The surface this binder covers is a mostly helical face of the tail assembly chaperone E/41/14-like protein from Roseibium alexandrii, with hydrophobic side chains, a patch of acidic ones and a short C-terminal loop. The binder is a 94-residue minibinder that meets it mainly through helices 1 and 3. Nothing here has been tested at the bench, so every structure and every effect on binding is a model's prediction.

Target sequence: MSSNQNQNTAAETTSVDEGAQFSHTLIVPIQKDGGGTISTLTFDEPTIDDMILAEETSTGTNAHVVATLSRSCGITQGDFRKIKARDYNVILRKAGPWLGNG

Starting binder: SERERAEKLFRYVLRMLEFFALEEVRKQYGKEGGPLTPEEEEIAREAYEELAAEFEEAYKRLGLEDDPERLWEAYKRAAKQVRSRVLRKIRERQ

In silico complex, binder last:
Amino acid sequence: MSSNQNQNTAAETTSVDEGAQFSHTLIVPIQKDGGGTISTLTFDEPTIDDMILAEETSTGTNAHVVATLSRSCGITQGDFRKIKARDYNVILRKAGPWLGNG
Amino acid sequence: SERERAEKLFRYVLRMLEFFALEEVRKQYGKEGGPLTPEEEEIAREAYEELAAEFEEAYKRLGLEDDPERLWEAYKRAAKQVRSRVLRKIRERQ
Repeated sequence: MSSNQNQNTAAETTSVDEGAQFSHTLIVPIQKDGGGTISTLTFDEPTIDDMILAEETSTGTNAHVVATLSRSCGITQGDFRKIKARDYNVILRKAGPWLGNG
Repeated sequence: SERERAEKLFRYVLRMLEFFALEEVRKQYGKEGGPLTPEEEEIAREAYEELAAEFEEAYKRLGLEDDPERLWEAYKRAAKQVRSRVLRKIRERQ
């Protein structure tokens, strides 16, 4: 019965640490490789195993963050890389506390 | 095994320290989302290398090699040092 249907209210009142989830509406929607448009992404707090999998499946500079965040919102890394810098920077700022708040 | 999980997580968090050091230098020079000069990258690298060495020493001393949960908590404490370390390296260069 409990659900995250009130996530918009949480996003209005907190940064990140109170919620296990946030949503972000892309300023520039992206087109999925398999067809369809993504306009809103919902990110769940990564688990330690999500981070381990990100390490196992990423290569190259900063690819581990892309791997982590794409798993967090349930899309492929290829589709996640289509997100424009303006949107990516907002997402990263919101997810930062989950990743160590550096 | 827990040791294997901890070893993989250790590599992940070292990459995260580097990532956040670069992001902090970008913020300090007003280049969020943009390229850094080689000198700016060196600032981030110096800060990152110091933090990584300190974290690796703590990782071994505290027996984190088979405890991913404690490793993650220790990493979060180390990550909070990134900003101050970057600022120190910038100050050293004037």

Each round modifies the baseline, meaning the best design so far. Replaced residues always belong to the binder, and the residues they touch belong to the target.

Round 1 makes R11→A, Y12→N and E23→R in helix 1. R11 forms a salt bridge with target E55, Y12 lies against M51, E55 and H64 while hydrogen bonding to T68, and E23 touches L92. For this variant, the predicted strength of binding shrinks sharply. Alanine loses the bridge, asparagine finds the M51 backbone but gives up H64 and T68, and the new arginine sits near the like charge of target R93. Any of these could contribute.

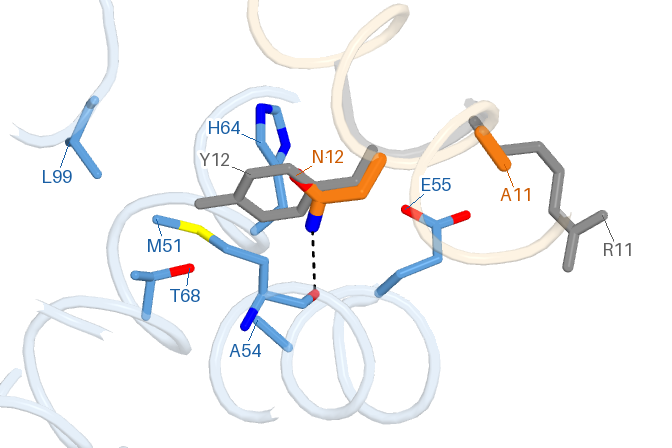
Y12→N and R11→A near target M51, E55, H64 and T68, with old side chains gray, new ones orange and target residues blue. Dashes in these pictures mark polar contacts in a single prediction; the text goes by what most predictions agree on, which may be fewer bonds.

Round 2 combines L9→F and R11→K in helix 1 with G33→H in a loop. L9 grazes target I48, M51 and I52, R11 pairs with E55, and G33 brushes N89. Relative to the baseline, the set weakens the modelled association. Phenylalanine makes fuller contact with the same hydrophobic residues, but lysine loses the salt bridge, histidine finds no partner, and helix 3 loses contacts with I48, L99 and G100. The larger ring may be propping the binder away from the target.

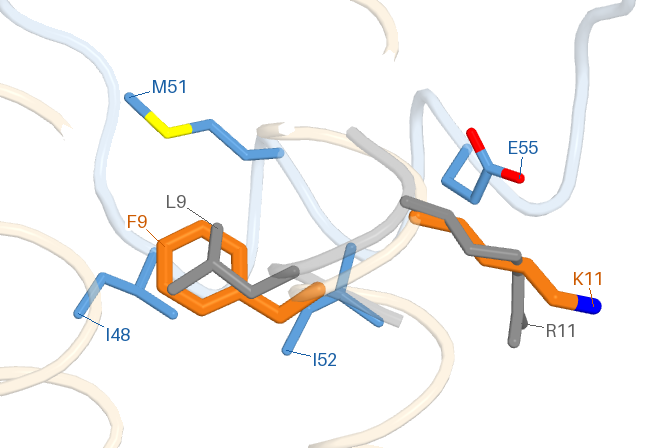
L9→F and R11→K beside target I48, M51, I52 and E55.

Round 3 tries L9→M, plus E69→D and K76→D in helix 3. L9 skims the I48, M51 and I52 patch, E69 rests on I48, and K76 only just reaches G100. The variant behaves as a badly compromised binder in the prediction. It cannot be placed reliably on the target, so there are no new contacts from which to assign a cause.

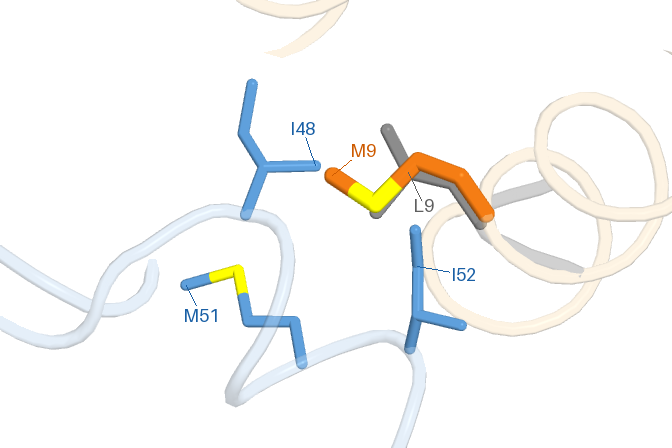
L9→M with target I48, M51 and I52.

Round 4 brings R5→M and K8→R in helix 1, with K76→L. R5 and K8 flank target I52 and form salt bridges with D49 and E56 respectively, while K76 grazes G100. The variant shows greatly reduced predicted binding. Arginine keeps the E56 pairing and leucine changes little, but methionine cannot pair with D49, and binder E69 and W72 both leave I48. The lost charge pair is a plausible cause, though it is not isolated.

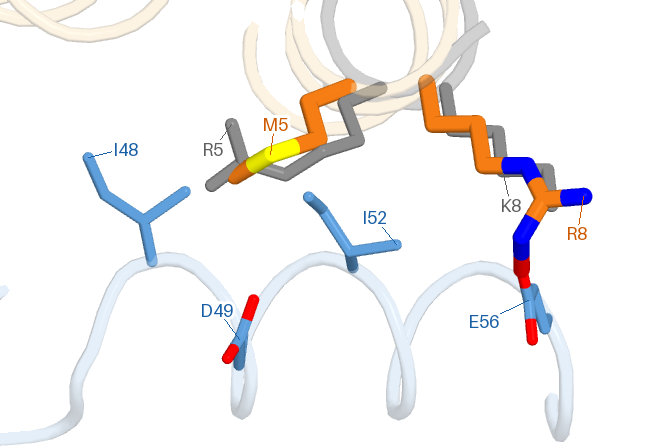
K8→R and R5→M around target I48, D49, I52 and E56.

Round 5 makes R5→K, Y12→F and R15→Y, all in helix 1. R5 pairs with target D49, Y12 hydrogen bonds to T68, and R15 bridges to E55 while leaning on H64. The binder with these replacements is predicted to underperform the baseline by a wide margin. Lysine preserves the D49 bridge, and the new tyrosine trades E55 for G60 and T61, staying on H64 as binder M16 leaves it. Phenylalanine keeps the ring contacts but has no hydroxyl for T68, which makes it one suspect.

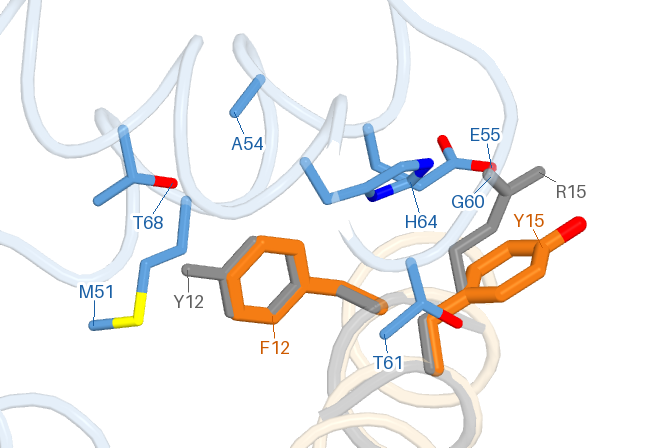
Y12→F and R15→Y with target E55, G60, T61, H64 and T68.

Round 6 tests R5→N, Y12→I and F19→N. The old residues hold target D49, the area around M51 and T68, and the site formed by N62, V65 and L92, respectively. Predicted binding strength falls steeply, and no dependable complex emerges. Removing a charge and two aromatic rings probably strips too much from helix 1 at once.

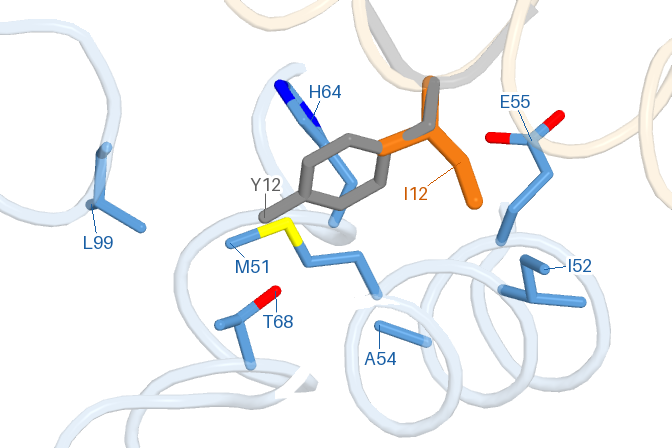
Y12→I laid onto the baseline's pose, near target M51, E55, H64 and T68.

Round 7 introduces F20→N and E23→Q in helix 1, and Q94→S at the binder's C-terminus. F20 sits on target L99, E23 touches L92, and Q94 has no stable partner. Together they strengthen the predicted association, and all three enter the baseline. N20 hydrogen bonds to N101, while Q23 eases away from L92 and S94 stays free. A small polar side chain may suit the target's terminal loop better than a ring, although the credit belongs to the set.

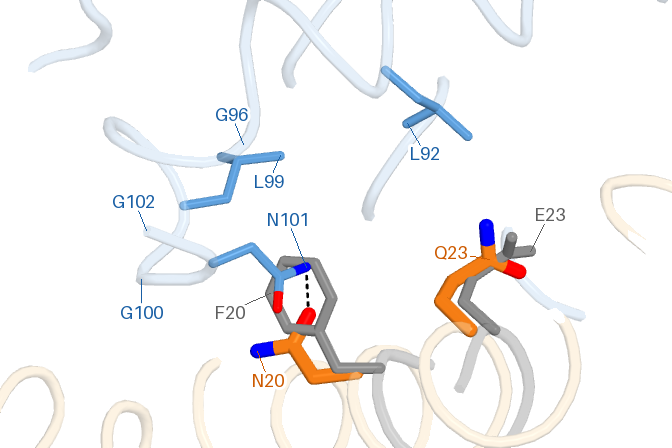
F20→N and E23→Q beside target L92, L99, G100 and N101.

Round 8 is the single replacement M16→F, where the helix 1 methionine nestles among target H64, V65 and L99. The variant is modelled as a much poorer binder. Phenylalanine touches the same residues, so the contacts do not explain the drop. Perhaps the site needs a flexible, unbranched chain that can mould itself to the space.

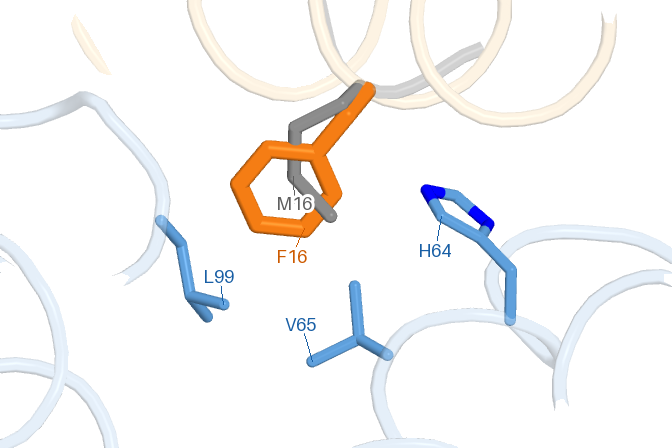
M16→F among target H64, V65 and L99.

Round 9 combines F19→W, G33→A and E69→D. F19 contacts target N62, V65 and L92, G33 brushes N89, and E69 lies on I48. The variant shows reduced binding in the model. Tryptophan keeps V65 and L92 but loses N62, alanine has no lasting contact, and the shorter aspartate hardly reaches I48. Several small losses of fit may be adding up.

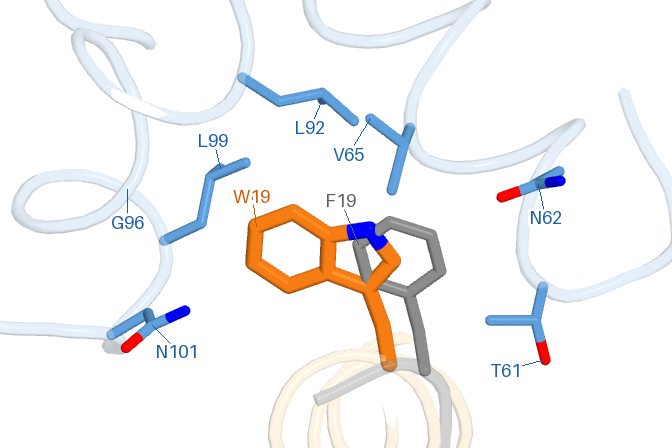
F19→W near target N62, V65 and L92.

Round 10 makes only L9→A, at the leucine that lightly touches target I48, M51 and I52. This binder is expected to fall far short of the baseline, and the model finds no trustworthy placement for it. Such light contact hardly accounts for that. Leucine may also support the binder's own helix packing, and a need for its particular shape would fit the setbacks in the rounds containing phenylalanine and methionine here.

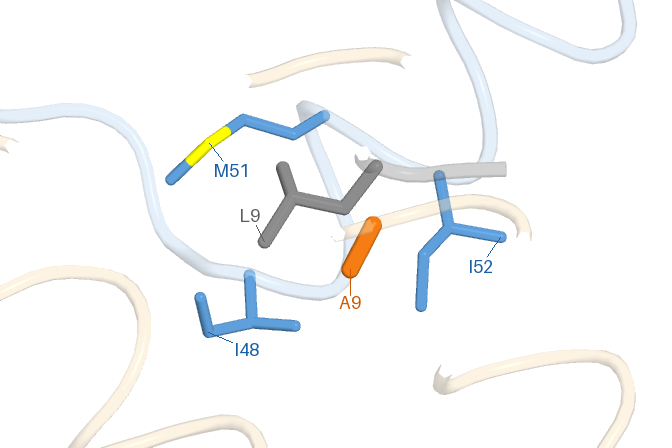
L9→A facing target I48, M51 and I52.

Round 11 tries N20→T, replacing the asparagine that hydrogen bonds to target N101. The predicted strength of binding persists at about the same level, and the baseline keeps N20. Threonine touches N101 without the hydrogen bond, while the backbone of binder M16 gains one to H64. The N101 bond therefore seems dispensable, and being small and polar may be enough.

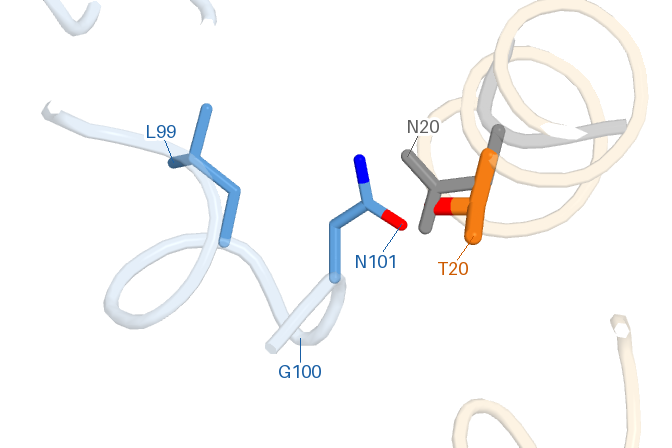
N20→T next to target L99, G100 and N101.

Round 12 makes R15→A and M16→I, plus Y48→A in helix 2. R15 engages target E55 and H64, M16 contacts H64, V65 and L99, and binder Y48 has no steady contact. Relative to the baseline, the computed association is much weaker. Alanine still touches H64 but loses the bridge, and isoleucine keeps only L99. Binder E32 also loses its salt bridge to R93, and E69 leaves I48. After round 8, a poor fit at position 16 looks likely, though removing the tyrosine could disturb the fold.

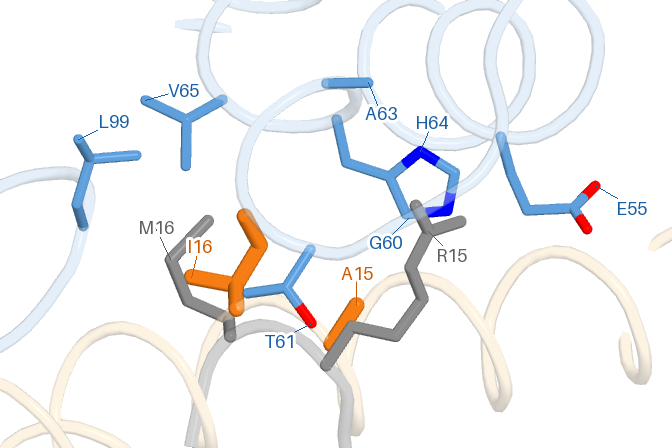
R15→A and M16→I with target E55, H64, V65 and L99.

Round 13 combines Y12→F and F19→L with A79→S in helix 3. Y12 bonds to target T68, F19 covers N62, V65 and L92, and A79 sits against G100. The variant behaves as a severely compromised binder in the model. Serine gains a hydrogen bond to the G100 backbone, but the T68 bond is gone, leucine only skims N62 and V65, and binder M16 slips off V65. Both the hydroxyl at 12 and the ring at 19 plausibly matter.

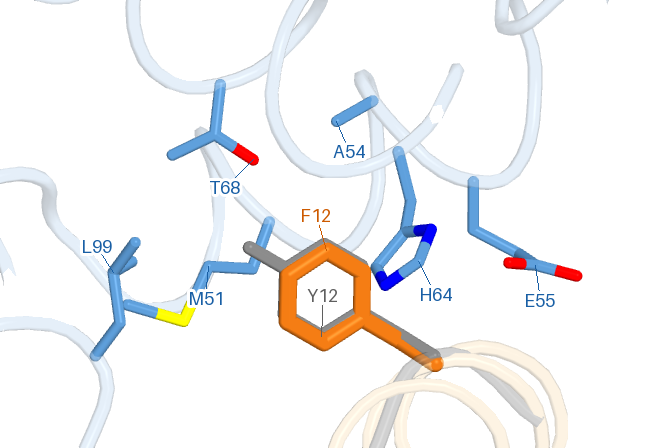
Y12→F near target M51, E55, H64 and T68.

Round 14 is P68→Q alone, at a helix 3 proline that grazes target I48. The variant shows lower predicted binding. Glutamine makes firmer contact with I48, but binder W72 loses it, M16 loses L99 and F19 loses N62. Proline restricts the backbone and may help set the position of helix 3, so one local gain could cost fit elsewhere.

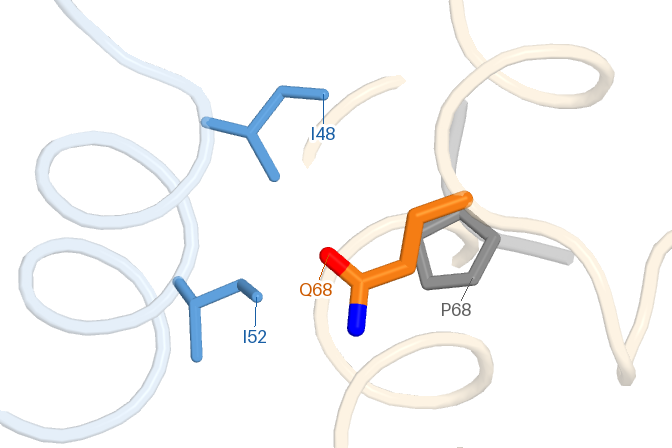
P68→Q beside target I48 and I52.

Round 15 makes R15→A by itself, replacing the arginine that bridges to target E55 and contacts H64. This binder is predicted to outbind the baseline, and A15 is carried forward. Alanine touches T61, as does binder F19, while E18 hydrogen bonds to T61 and K8 reaches E55. M16 loses H64 and L99, and F19 loses N62. Removing the long side chain seems to let helix 1 settle toward T61, which is worth more than the bridge. It also points to the other replacements as the trouble in round 12.

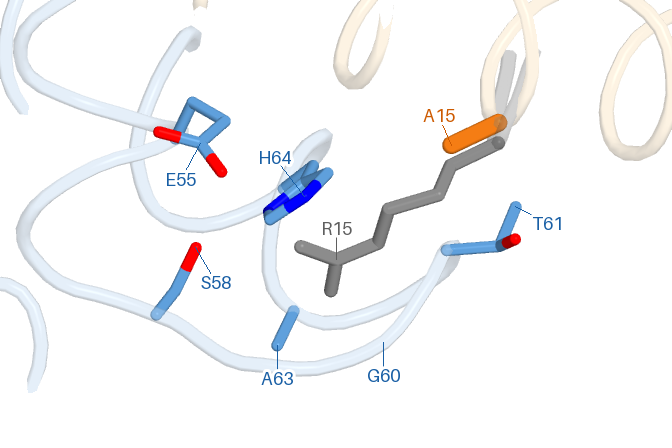
R15→A with target E55, G60, T61 and H64.

Round 16 tests A15→R and N20→F, with R61→E in helix 2. A15 touches target T61, N20 now bonds to the L99 backbone and touches N101, and binder R61 has no stable partner. The computed strength of binding shrinks. Arginine regains E55 and H64 and bonds to the G60 backbone, while phenylalanine lies on L99 and N101 without a hydrogen bond. Binder K8, L9 and Y12 lose E55, M51 and A54 respectively. This fits the idea that bulk at 15 and 20 hinders the seating of helix 1.

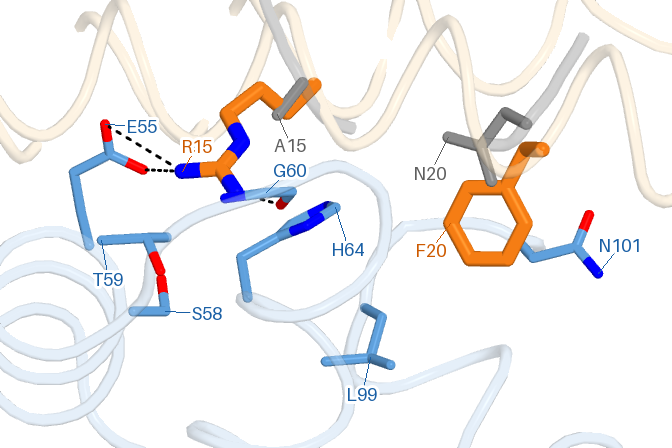
A15→R and N20→F near target E55, G60, H64, L99 and N101.

Round 17 makes W72→N, Y75→F and K76→F in helix 3. W72 contacts target I48 and M51, Y75 bonds to the L99 backbone and touches G100, and K76 has no steady contact. The set strengthens the modelled association and becomes the baseline. N72 keeps I48, F75 lies on L99 and G100, and F76 reaches W98 and G100. Binder N20 and K27 also gain hydrogen bonds to N101. The paired rings probably give the hydrophobic end of the target better cover, though no replacement is tested alone.

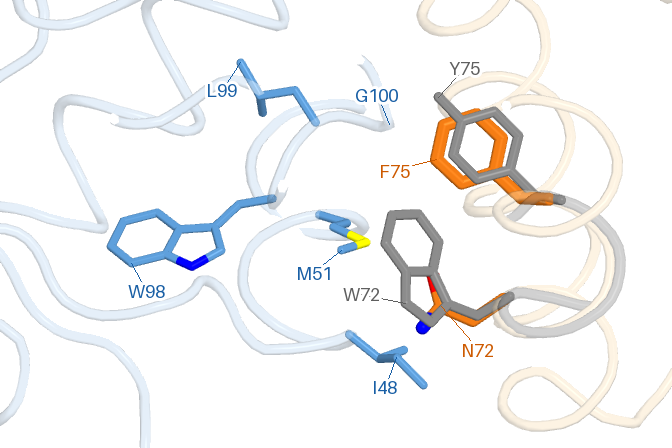
W72→N and Y75→F with target I48, M51, W98, L99 and G100.

That design is the best overall, predicted to bind far better than the start and with a confidently modelled interface. It carries R15→A, F20→N, E23→Q, W72→N, Y75→F, K76→F and Q94→S.

Final binder: SERERAEKLFRYVLAMLEFNALQEVRKQYGKEGGPLTPEEEEIAREAYEELAAEFEEAYKRLGLEDDPERLNEAFFRAAKQVRSRVLRKIRERS

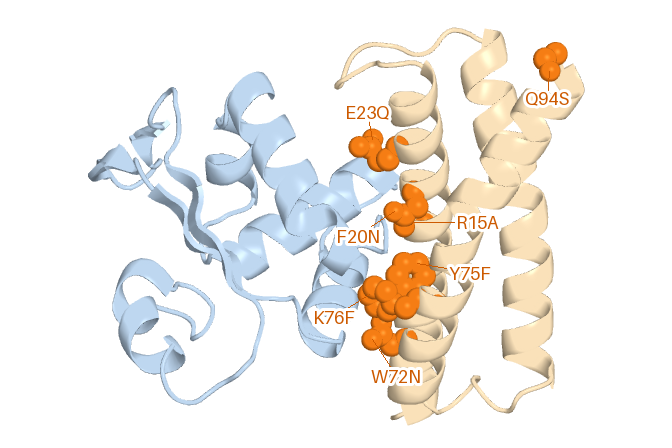
The final complex, with the target pale blue, the binder pale orange and side chains that differ from the start as orange spheres.

For this target, the predictions favor a helix 1 that offers positive charges at 5, 8 and 11 to the target's D49, E56 and E55, along with closely fitted hydrophobic side chains. These are leucine at 9 against M51, tyrosine at 12 with its hydroxyl on T68, methionine at 16 against V65, and phenylalanine at 19 over V65, L92 and L99. The evidence is most direct for 9 and 16, since the others change only in combinations. Position 15 does best small, near T61, and position 20 small and polar, beside N101. On helix 3, the predictions favor proline at 68 and, as a set, asparagine at 72 with phenylalanines at 75 and 76 covering target W98, L99 and G100.

The things to avoid are trimming L9 to alanine, putting a ring or branch at 16, restoring bulk at 15 and 20, and probably placing a positive charge near target R93. An extra contact or salt bridge is a poor trade here if it unsettles the rest of the interface.